Substitutions in an antibody Fv against a minor capsid protein

The target was a minor capsid protein from Lactobacillales: MLKVDPKMLVDTIKYSEYQGTDDVYQEAKYAEPIIIDYVRIDRNQVFSRDATQTKVIAEAVIFCFASATDPLPEFKEQSLIIFDGKEYILQRVITNKEPFQNVIFNYELEVL

The starting Fv, with heavy chain (HC) and light chain (LC) each numbered sequentially: VH: QVQLVQSGGGLVQPGGSLRVSCAASGFQIEFNVMDWVRQAPGKGFEWVGRSRDLLGDFTTEYAASVRGRFTISRHTSEDLLYLELNTVKTEDTAVYFCARAMKSQLPSPEPKYVIDIWGQGTMVTVSS VL: DIQMTQSPSSVSASVGDRVIITCRASQGIGGYLAWYQQKPGRAPRLLIYDASRLQSGVPSRFSGRGSGTEFTLTINSLQPEDFATYYCQQYDSLPLTFGGGTKVEIK

The two are predicted to dock like this:
Amino acid sequence: MLKVDPKMLVDTIKYSEYQGTDDVYQEAKYAEPIIIDYVRIDRNQVFSRDATQTKVIAEAVIFCFASATDPLPEFKEQSLIIFDGKEYILQRVITNKEPFQNVIFNYELEVL
Amino acid sequence: QVQLVQSGGGLVQPGGSLRVSCAASGFQIEFNVMDWVRQAPGKGFEWVGRSRDLLGDFTTEYAASVRGRFTISRHTSEDLLYLELNTVKTEDTAVYFCARAMKSQLPSPEPKYVIDIWGQGTMVTVSS
Amino acid sequence: DIQMTQSPSSVSASVGDRVIITCRASQGIGGYLAWYQQKPGRAPRLLIYDASRLQSGVPSRFSGRGSGTEFTLTINSLQPEDFATYYCQQYDSLPLTFGGGTKVEIK
């Protein structure tokens, strides 16, 4: 098991899981928020680059670690991530494994 | 694999001392609230104490029945939790369980913690 | 301290039976209640937390309900491996307190 430096994991977020859309108005529905401790919020924007324009693809990346983050739900794209008094939409969940093992090391949550 | 493996324990005379140890694997102990819970032979459970996580500055709380006699400590870099039993009494005879607690997923203005992983238990017998 | 009163203290049942265990708190605890299974000589296993949330790896025949002061654990189709003692436990406040246990025995 790769150990994570405790100094990296000082942030807290709220997570509201996406539960589909309202049949009548096609509005997203969300579960009540839960509080997730021991994450790292990297507030640097992530950009795509193509030949014609630079596009922001994430406002921040949230790092969640299997050995530390509490609780660690099964993150669902389109869910809400809440920090700094603002709601973000979870765009992408990147799963990274431990070296030489098929065991989750962390998730990277790209949010807009 | 997440688990808690306990060691120590045994026979101790009233007024004596001993230490029970708990080794965590599969997670880093500093990120979890940790509890000690005991079960006297043939009886139910009694919470003994809590060591808070890093965000709680590793502060401790104890049941009234053991406060001032028992001490919970951590060796965080080695993922070890200890319970030191001092000035023991015959009523301290029990199986002692190390436990990890996780955050409740219910909305709350203050965090609540539920035990999700138990160690295998360590018998402590206080007898003359 | 919050007293947890559990009933019945024991139940004799057959494989396939529906078993219902009740837990009452001496004051409101919201949904901060867990259910544990313990077999002789073994550590407890978490079944249900937050009153109704099933722990990962626990069979769906286990379910929990309740809020405030009254809670139930239901085993919908008792299996041979379910003969054990069951405990409720509140975590709304310290000290953590447990029910007295319910022994589920083979009939």

All structures were computed, so every effect on binding is a prediction rather than a measurement.

The first candidate, HC D57G with Q105L, tied with the starting design in predicted binding. HC position 57 had no lasting contact as either residue, and in CDR-H3 Leu105 rested on target Pro71 as the glutamine had, so that contact apparently needed no amide. The starting design remained the reference, the best so far and the base for the next substitution.

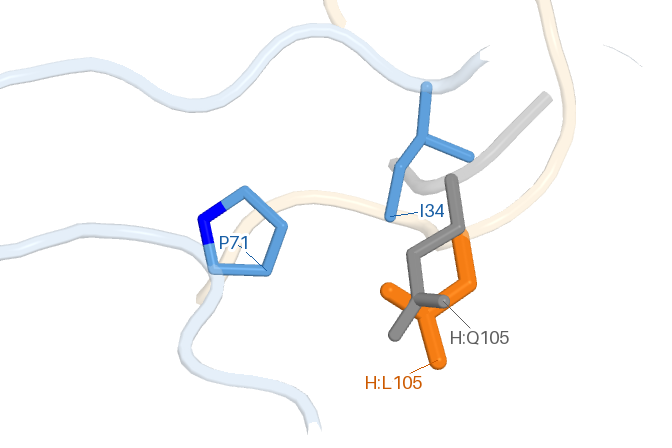
HC Q105L beside target Ile34 and Pro71, with the old side chain gray, the new one orange and the target residues blue. Only one of the repeated predictions is pictured each time, with dashes for its possible hydrogen bonds; some don't hold up in repeat predictions, and the text doesn't count them.

With HC L54S and L55P, modelled affinity was neither gained nor lost. Both CDR-H2 leucines had packed against target Tyr38 and hydrogen-bonded to it through their backbones, whereas the serine disengaged and the proline only grazed it. New contacts may have compensated, including HC Gln105 with target Ile35 and a salt bridge from LC Arg53 to target Glu32.

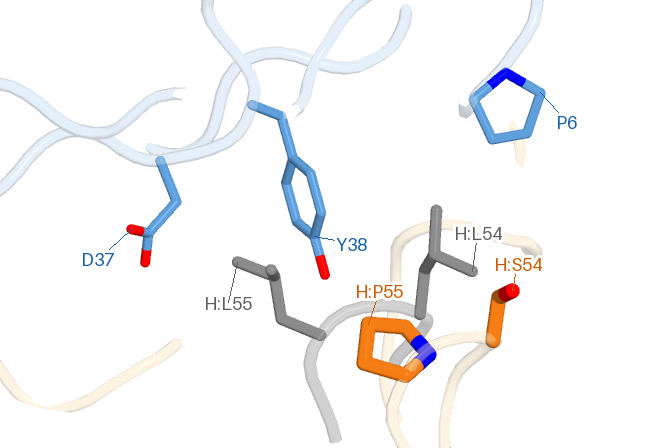
HC L54S and L55P with target Pro6, Asp37 and Tyr38.

HC Q28F was predicted to leave the Fv just as able to bind. In CDR-H1, Gln28 had lain against target Lys3 and Val4, hydrogen-bonding to Ser67 and the Val4 backbone. Phenylalanine gave up those side-chain bonds but kept the main-chain bond to target Ser67 and covered Val4, Pro6 and Ser67, plausibly an even trade of polar contacts for packing.

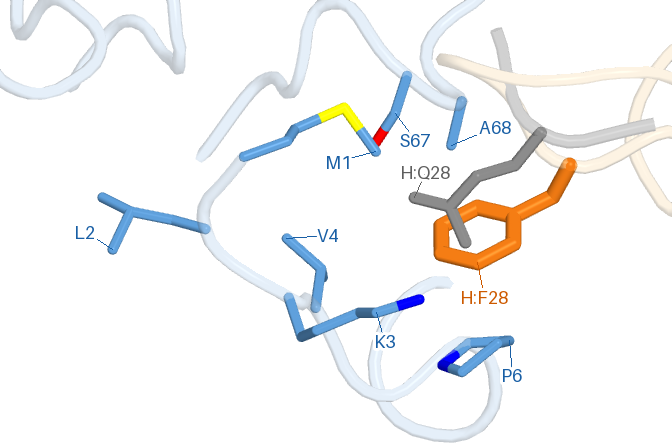
HC Q28F with target Lys3, Val4, Pro6 and Ser67.

Once HC Q28P was in the sequence, predicted affinity was lower. The complex could not be modelled reliably, so the new contacts were unknown. Proline lacks both a side-chain amide and a backbone NH, which might have disrupted the bonding to target Val4 and Ser67.

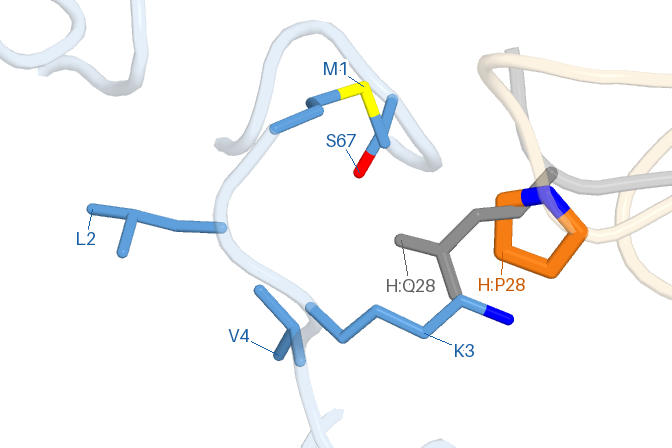
HC Q28P with target Lys3, Val4 and Ser67.

For HC Q28M, the computed call was worse, again without a trustworthy structure. Methionine perhaps offered neither glutamine's hydrogen bonds nor phenylalanine's broad, rigid surface, but there were no contacts to check that against.

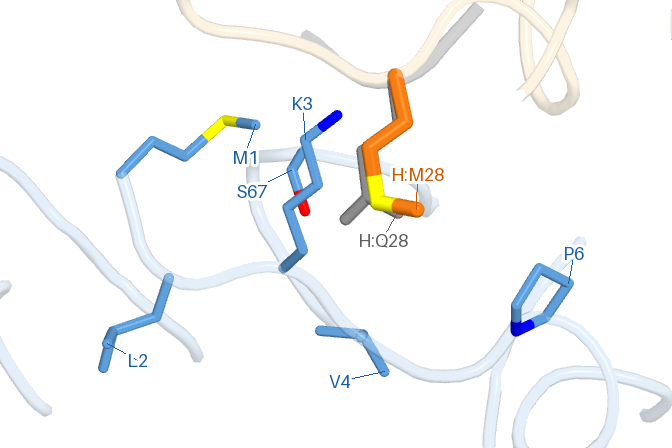
HC Q28M with target Lys3, Val4, Pro6 and Ser67.

HC M102I put predicted binding up, and this candidate became the reference. Old and new residues alike only brushed target Asp70, although nearby HC Gln105 gained packing against target Pro73. The β-branched side chain may have steadied CDR-H3, but its own contacts did not explain the gain.

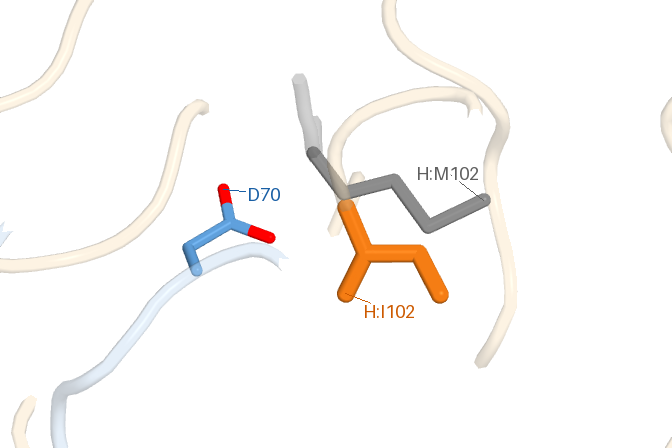
HC M102I with target Asp70.

Against the new reference, HC F27P produced a tie in predicted binding. The ring's contact with target Ser67 disappeared, as did the backbone bonds from HC Gln28 to target Ser67 and from HC Ser77 to target Lys3. These seemed dispensable, which argued against blaming the Q28P result on the Ser67 main-chain bond alone.

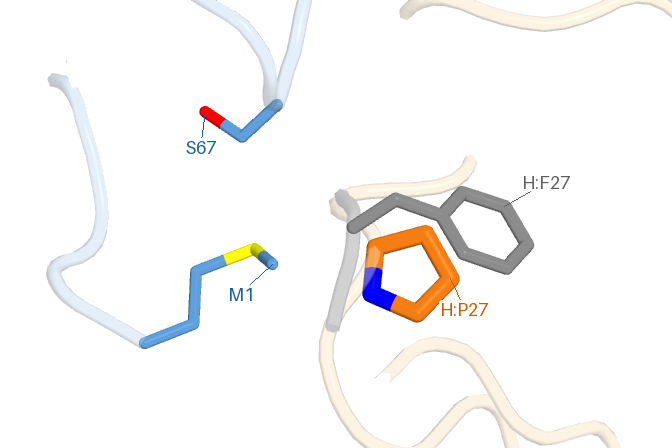
HC F27P with target Met1 and Ser67.

HC K103Q brought neither gain nor loss in expected affinity. The CDR-H3 lysine had formed a salt bridge with target Asp37 and a hydrogen bond to the Ile35 backbone. Glutamine instead hydrogen-bonded to target Asp37 and the Asp70 backbone while still lying against Asp70 and Pro71. A long polar side chain apparently sufficed, charged or not.

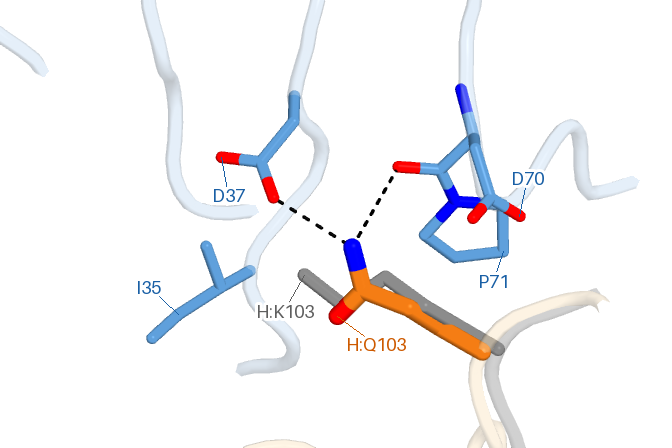
HC K103Q with target Ile35, Asp37, Asp70 and Pro71.

HC N32K was predicted to leave the Fv better able to bind, and was carried forward. The CDR-H1 asparagine had scarcely reached target Asp70, whereas lysine formed a salt bridge with it and a hydrogen bond to the Thr69 backbone. With no other contacts changing, the added reach and complementary charge were the likely cause.

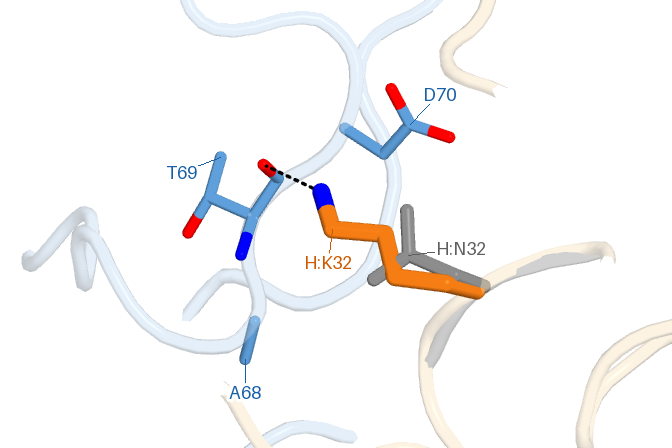
HC N32K with target Ala68, Thr69 and Asp70.

With HC L55F and Y113W in place, modelled affinity was far lower. HC Phe55 still touched target Tyr38 but lost the leucine's backbone bond to it and its packing on Asp37, and HC Asp53 and Leu54 also shed contacts with that tyrosine. HC Trp113 lost a marginal contact with target Asp70. The larger rings may have fitted poorly, but neither could be singled out, and loosening CDR-H2 had been tolerated earlier.

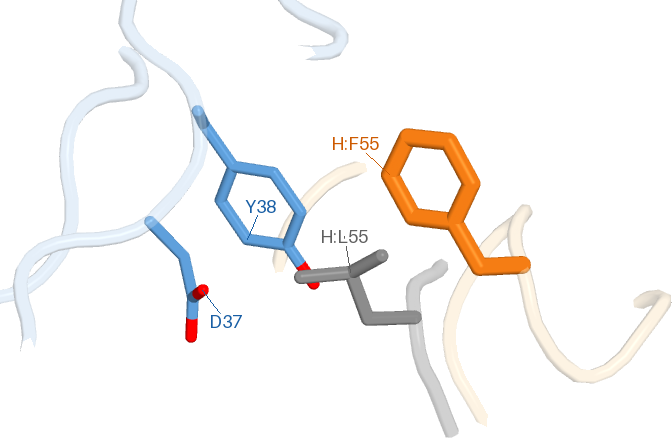
HC L55F with target Asp37 and Tyr38.

The prediction for HC F31A was far worse. The CDR-H1 phenylalanine had filled a largely nonpolar patch formed by target Pro6, Leu9, Tyr38 and Ala68. Alanine retained Tyr38 and Ala68 but fell short of Pro6 and Leu9, suggesting that burying this patch mattered greatly.

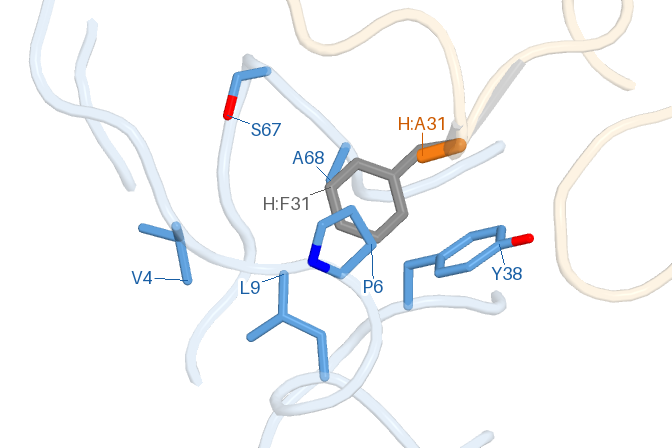
HC F31A with target Pro6, Leu9, Tyr38 and Ala68.

HC L55K with P107H raised predicted binding, and both joined the reference. HC Lys55 preserved the leucine's contacts with target Asp37 and Tyr38, adding a salt bridge to Asp37 and a hydrogen bond to Thr12, as suits an aliphatic stem with a charged tip. HC His107 kept the proline's packing on target Glu32 and extended to Pro33, hydrogen-bonding to its backbone, while HC Gln105 picked up target Ile34. Either substitution, or both, could have supplied the gain.

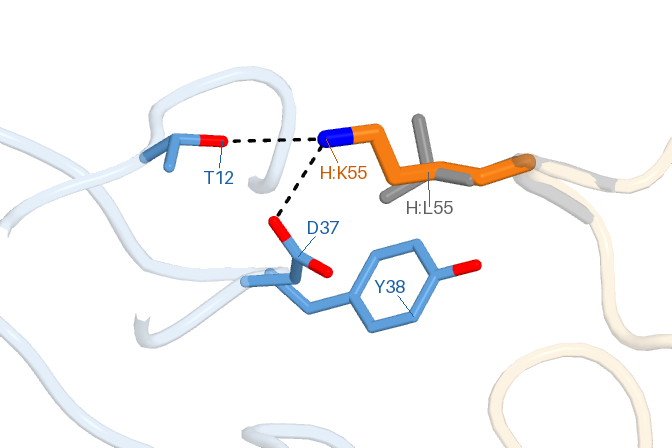
HC L55K with target Thr12, Asp37 and Tyr38.

HC K103Q, tried on this reference, tied with it in computed binding. The salt bridge to target Asp37 again became a hydrogen bond, and the bond to the Ile35 backbone gave way to one with the Asp70 backbone. The charge thus seemed optional with or without HC Lys55, and HC Lys103 stayed.

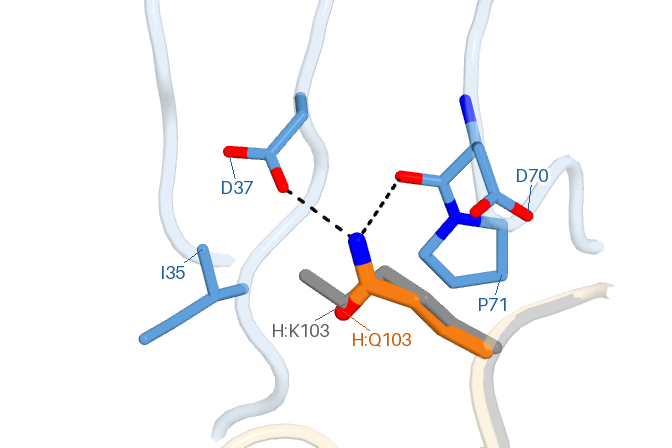
HC K103Q with target Ile35, Asp37, Asp70 and Pro71.

As a result of HC S104D and Y113F, predicted affinity neither rose nor fell. HC Asp104 lost the serine's faint contact with target Pro71, and HC Phe113 skimmed target Asp70 as the tyrosine had. HC Gln105 left target Ile34, Pro71 and Pro73 for Ile35, while HC Lys103 added packing on target Ile35 and Asp37. CDR-H3 apparently could redistribute its contacts at little cost.

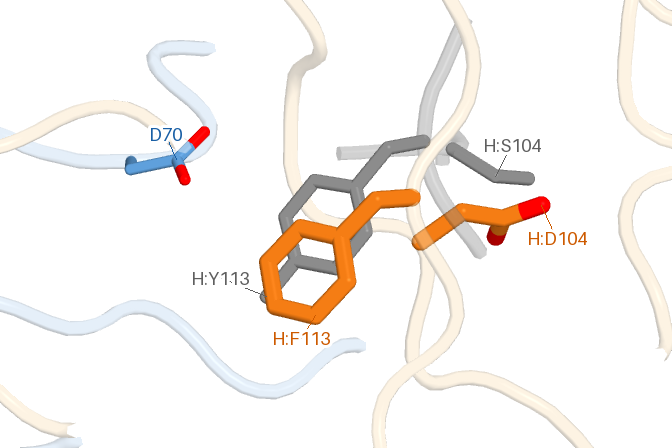
HC S104D and Y113F with target Asp70.

HC F31L was expected to leave the Fv far less able to bind. Leucine reached target Pro6, Tyr38 and Ala68 but missed Leu9, and the Fv shifted on the target. Some contacts formed elsewhere, but HC Phe27, Gln28 and Lys32 lost contacts with target Ser67, Val4 and Thr69, respectively. Taken with alanine, this suggested that the patch needed the ring's size and shape as well as its hydrophobicity.

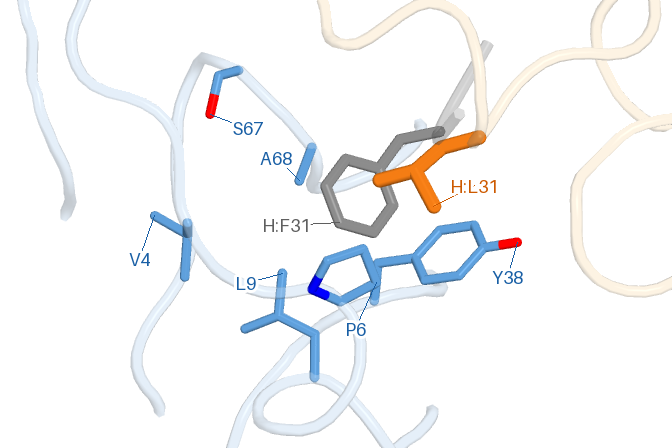
HC F31L with target Pro6, Leu9, Tyr38 and Ala68.

Once HC L54T and L106F were introduced, computed affinity was lower. HC Thr54 still lay against target Tyr38, and HC Phe106 lost only a glancing contact with target Ile34. Their effect may have been indirect, since HC Gln105 lost its packing on target Pro73 and HC His107 its packing on target Glu32 and Pro33. A bulky ring between those CDR-H3 residues could have caused that, but it was never tested alone.

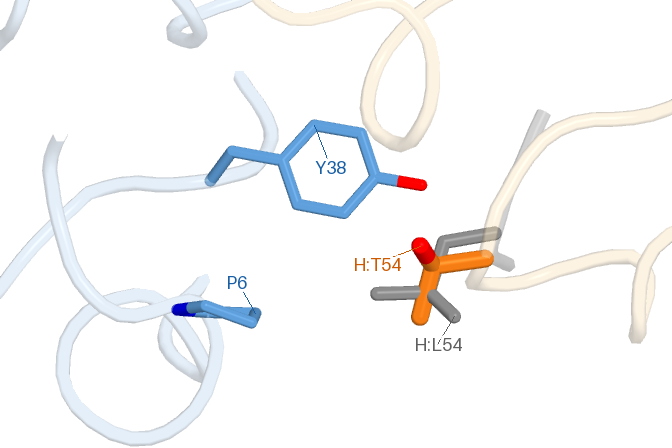
HC L54T with target Pro6 and Tyr38.

For HC Q28D with H107K, the modelled verdict was far worse. Each made a salt bridge, HC Asp28 to target Lys3 and HC Lys107 to target Glu32. However, the glutamine's packing and side-chain bonds around target Val4 and Ser67 were gone, as was the histidine's close fit to Glu32 and Pro33. Charge pairing apparently could not replace these, though the loss could not be divided between the substitutions.

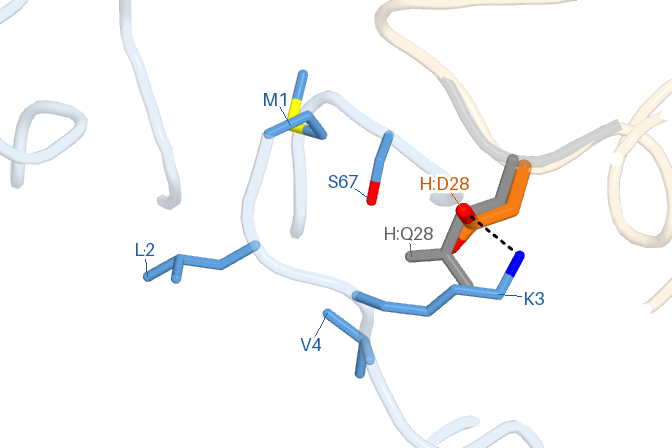
HC Q28D with target Lys3, Val4 and Ser67.

The best design overall carried HC N32K, L55K, M102I and P107H, and was predicted to bind far better than the start, with a confidently modelled interface: VH: QVQLVQSGGGLVQPGGSLRVSCAASGFQIEFKVMDWVRQAPGKGFEWVGRSRDLKGDFTTEYAASVRGRFTISRHTSEDLLYLELNTVKTEDTAVYFCARAIKSQLHSPEPKYVIDIWGQGTMVTVSS VL: DIQMTQSPSSVSASVGDRVIITCRASQGIGGYLAWYQQKPGRAPRLLIYDASRLQSGVPSRFSGRGSGTEFTLTINSLQPEDFATYYCQQYDSLPLTFGGGTKVEIK

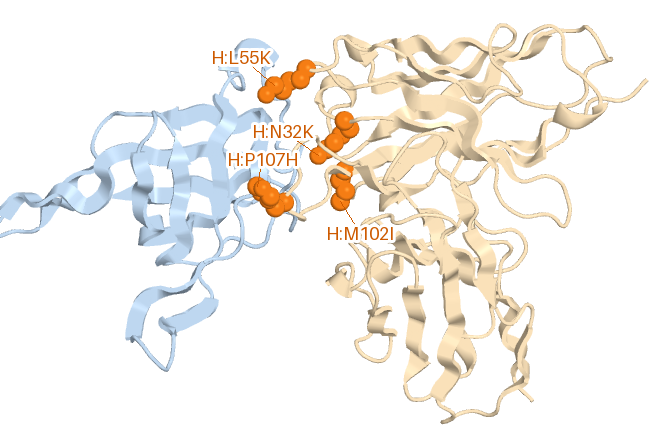
The final complex, with the target pale blue, the binder pale orange and the side chains that differ from the start as orange spheres.

Against this target, the predictions favored a heavy-chain interface anchored by phenylalanine at HC 31, on target Pro6, Leu9, Tyr38 and Ala68. Around it they favored long side chains facing the acidic residues: lysine at HC 32 for target Asp70, and lysine or glutamine at HC 103 for target Asp37. HC Lys55, at target Asp37 and Thr12, and HC His107, at target Glu32 and Pro33, were favored as a pair. Isoleucine was preferred at HC 102, and HC 28 accepted glutamine or phenylalanine. The predictions argued against shrinking HC 31, against proline or methionine at HC 28, and against the HC pairs L55F with Y113W and L54T with L106F. They also disfavored salt bridges gained at the expense of existing packing and hydrogen bonds, as in HC Q28D with H107K.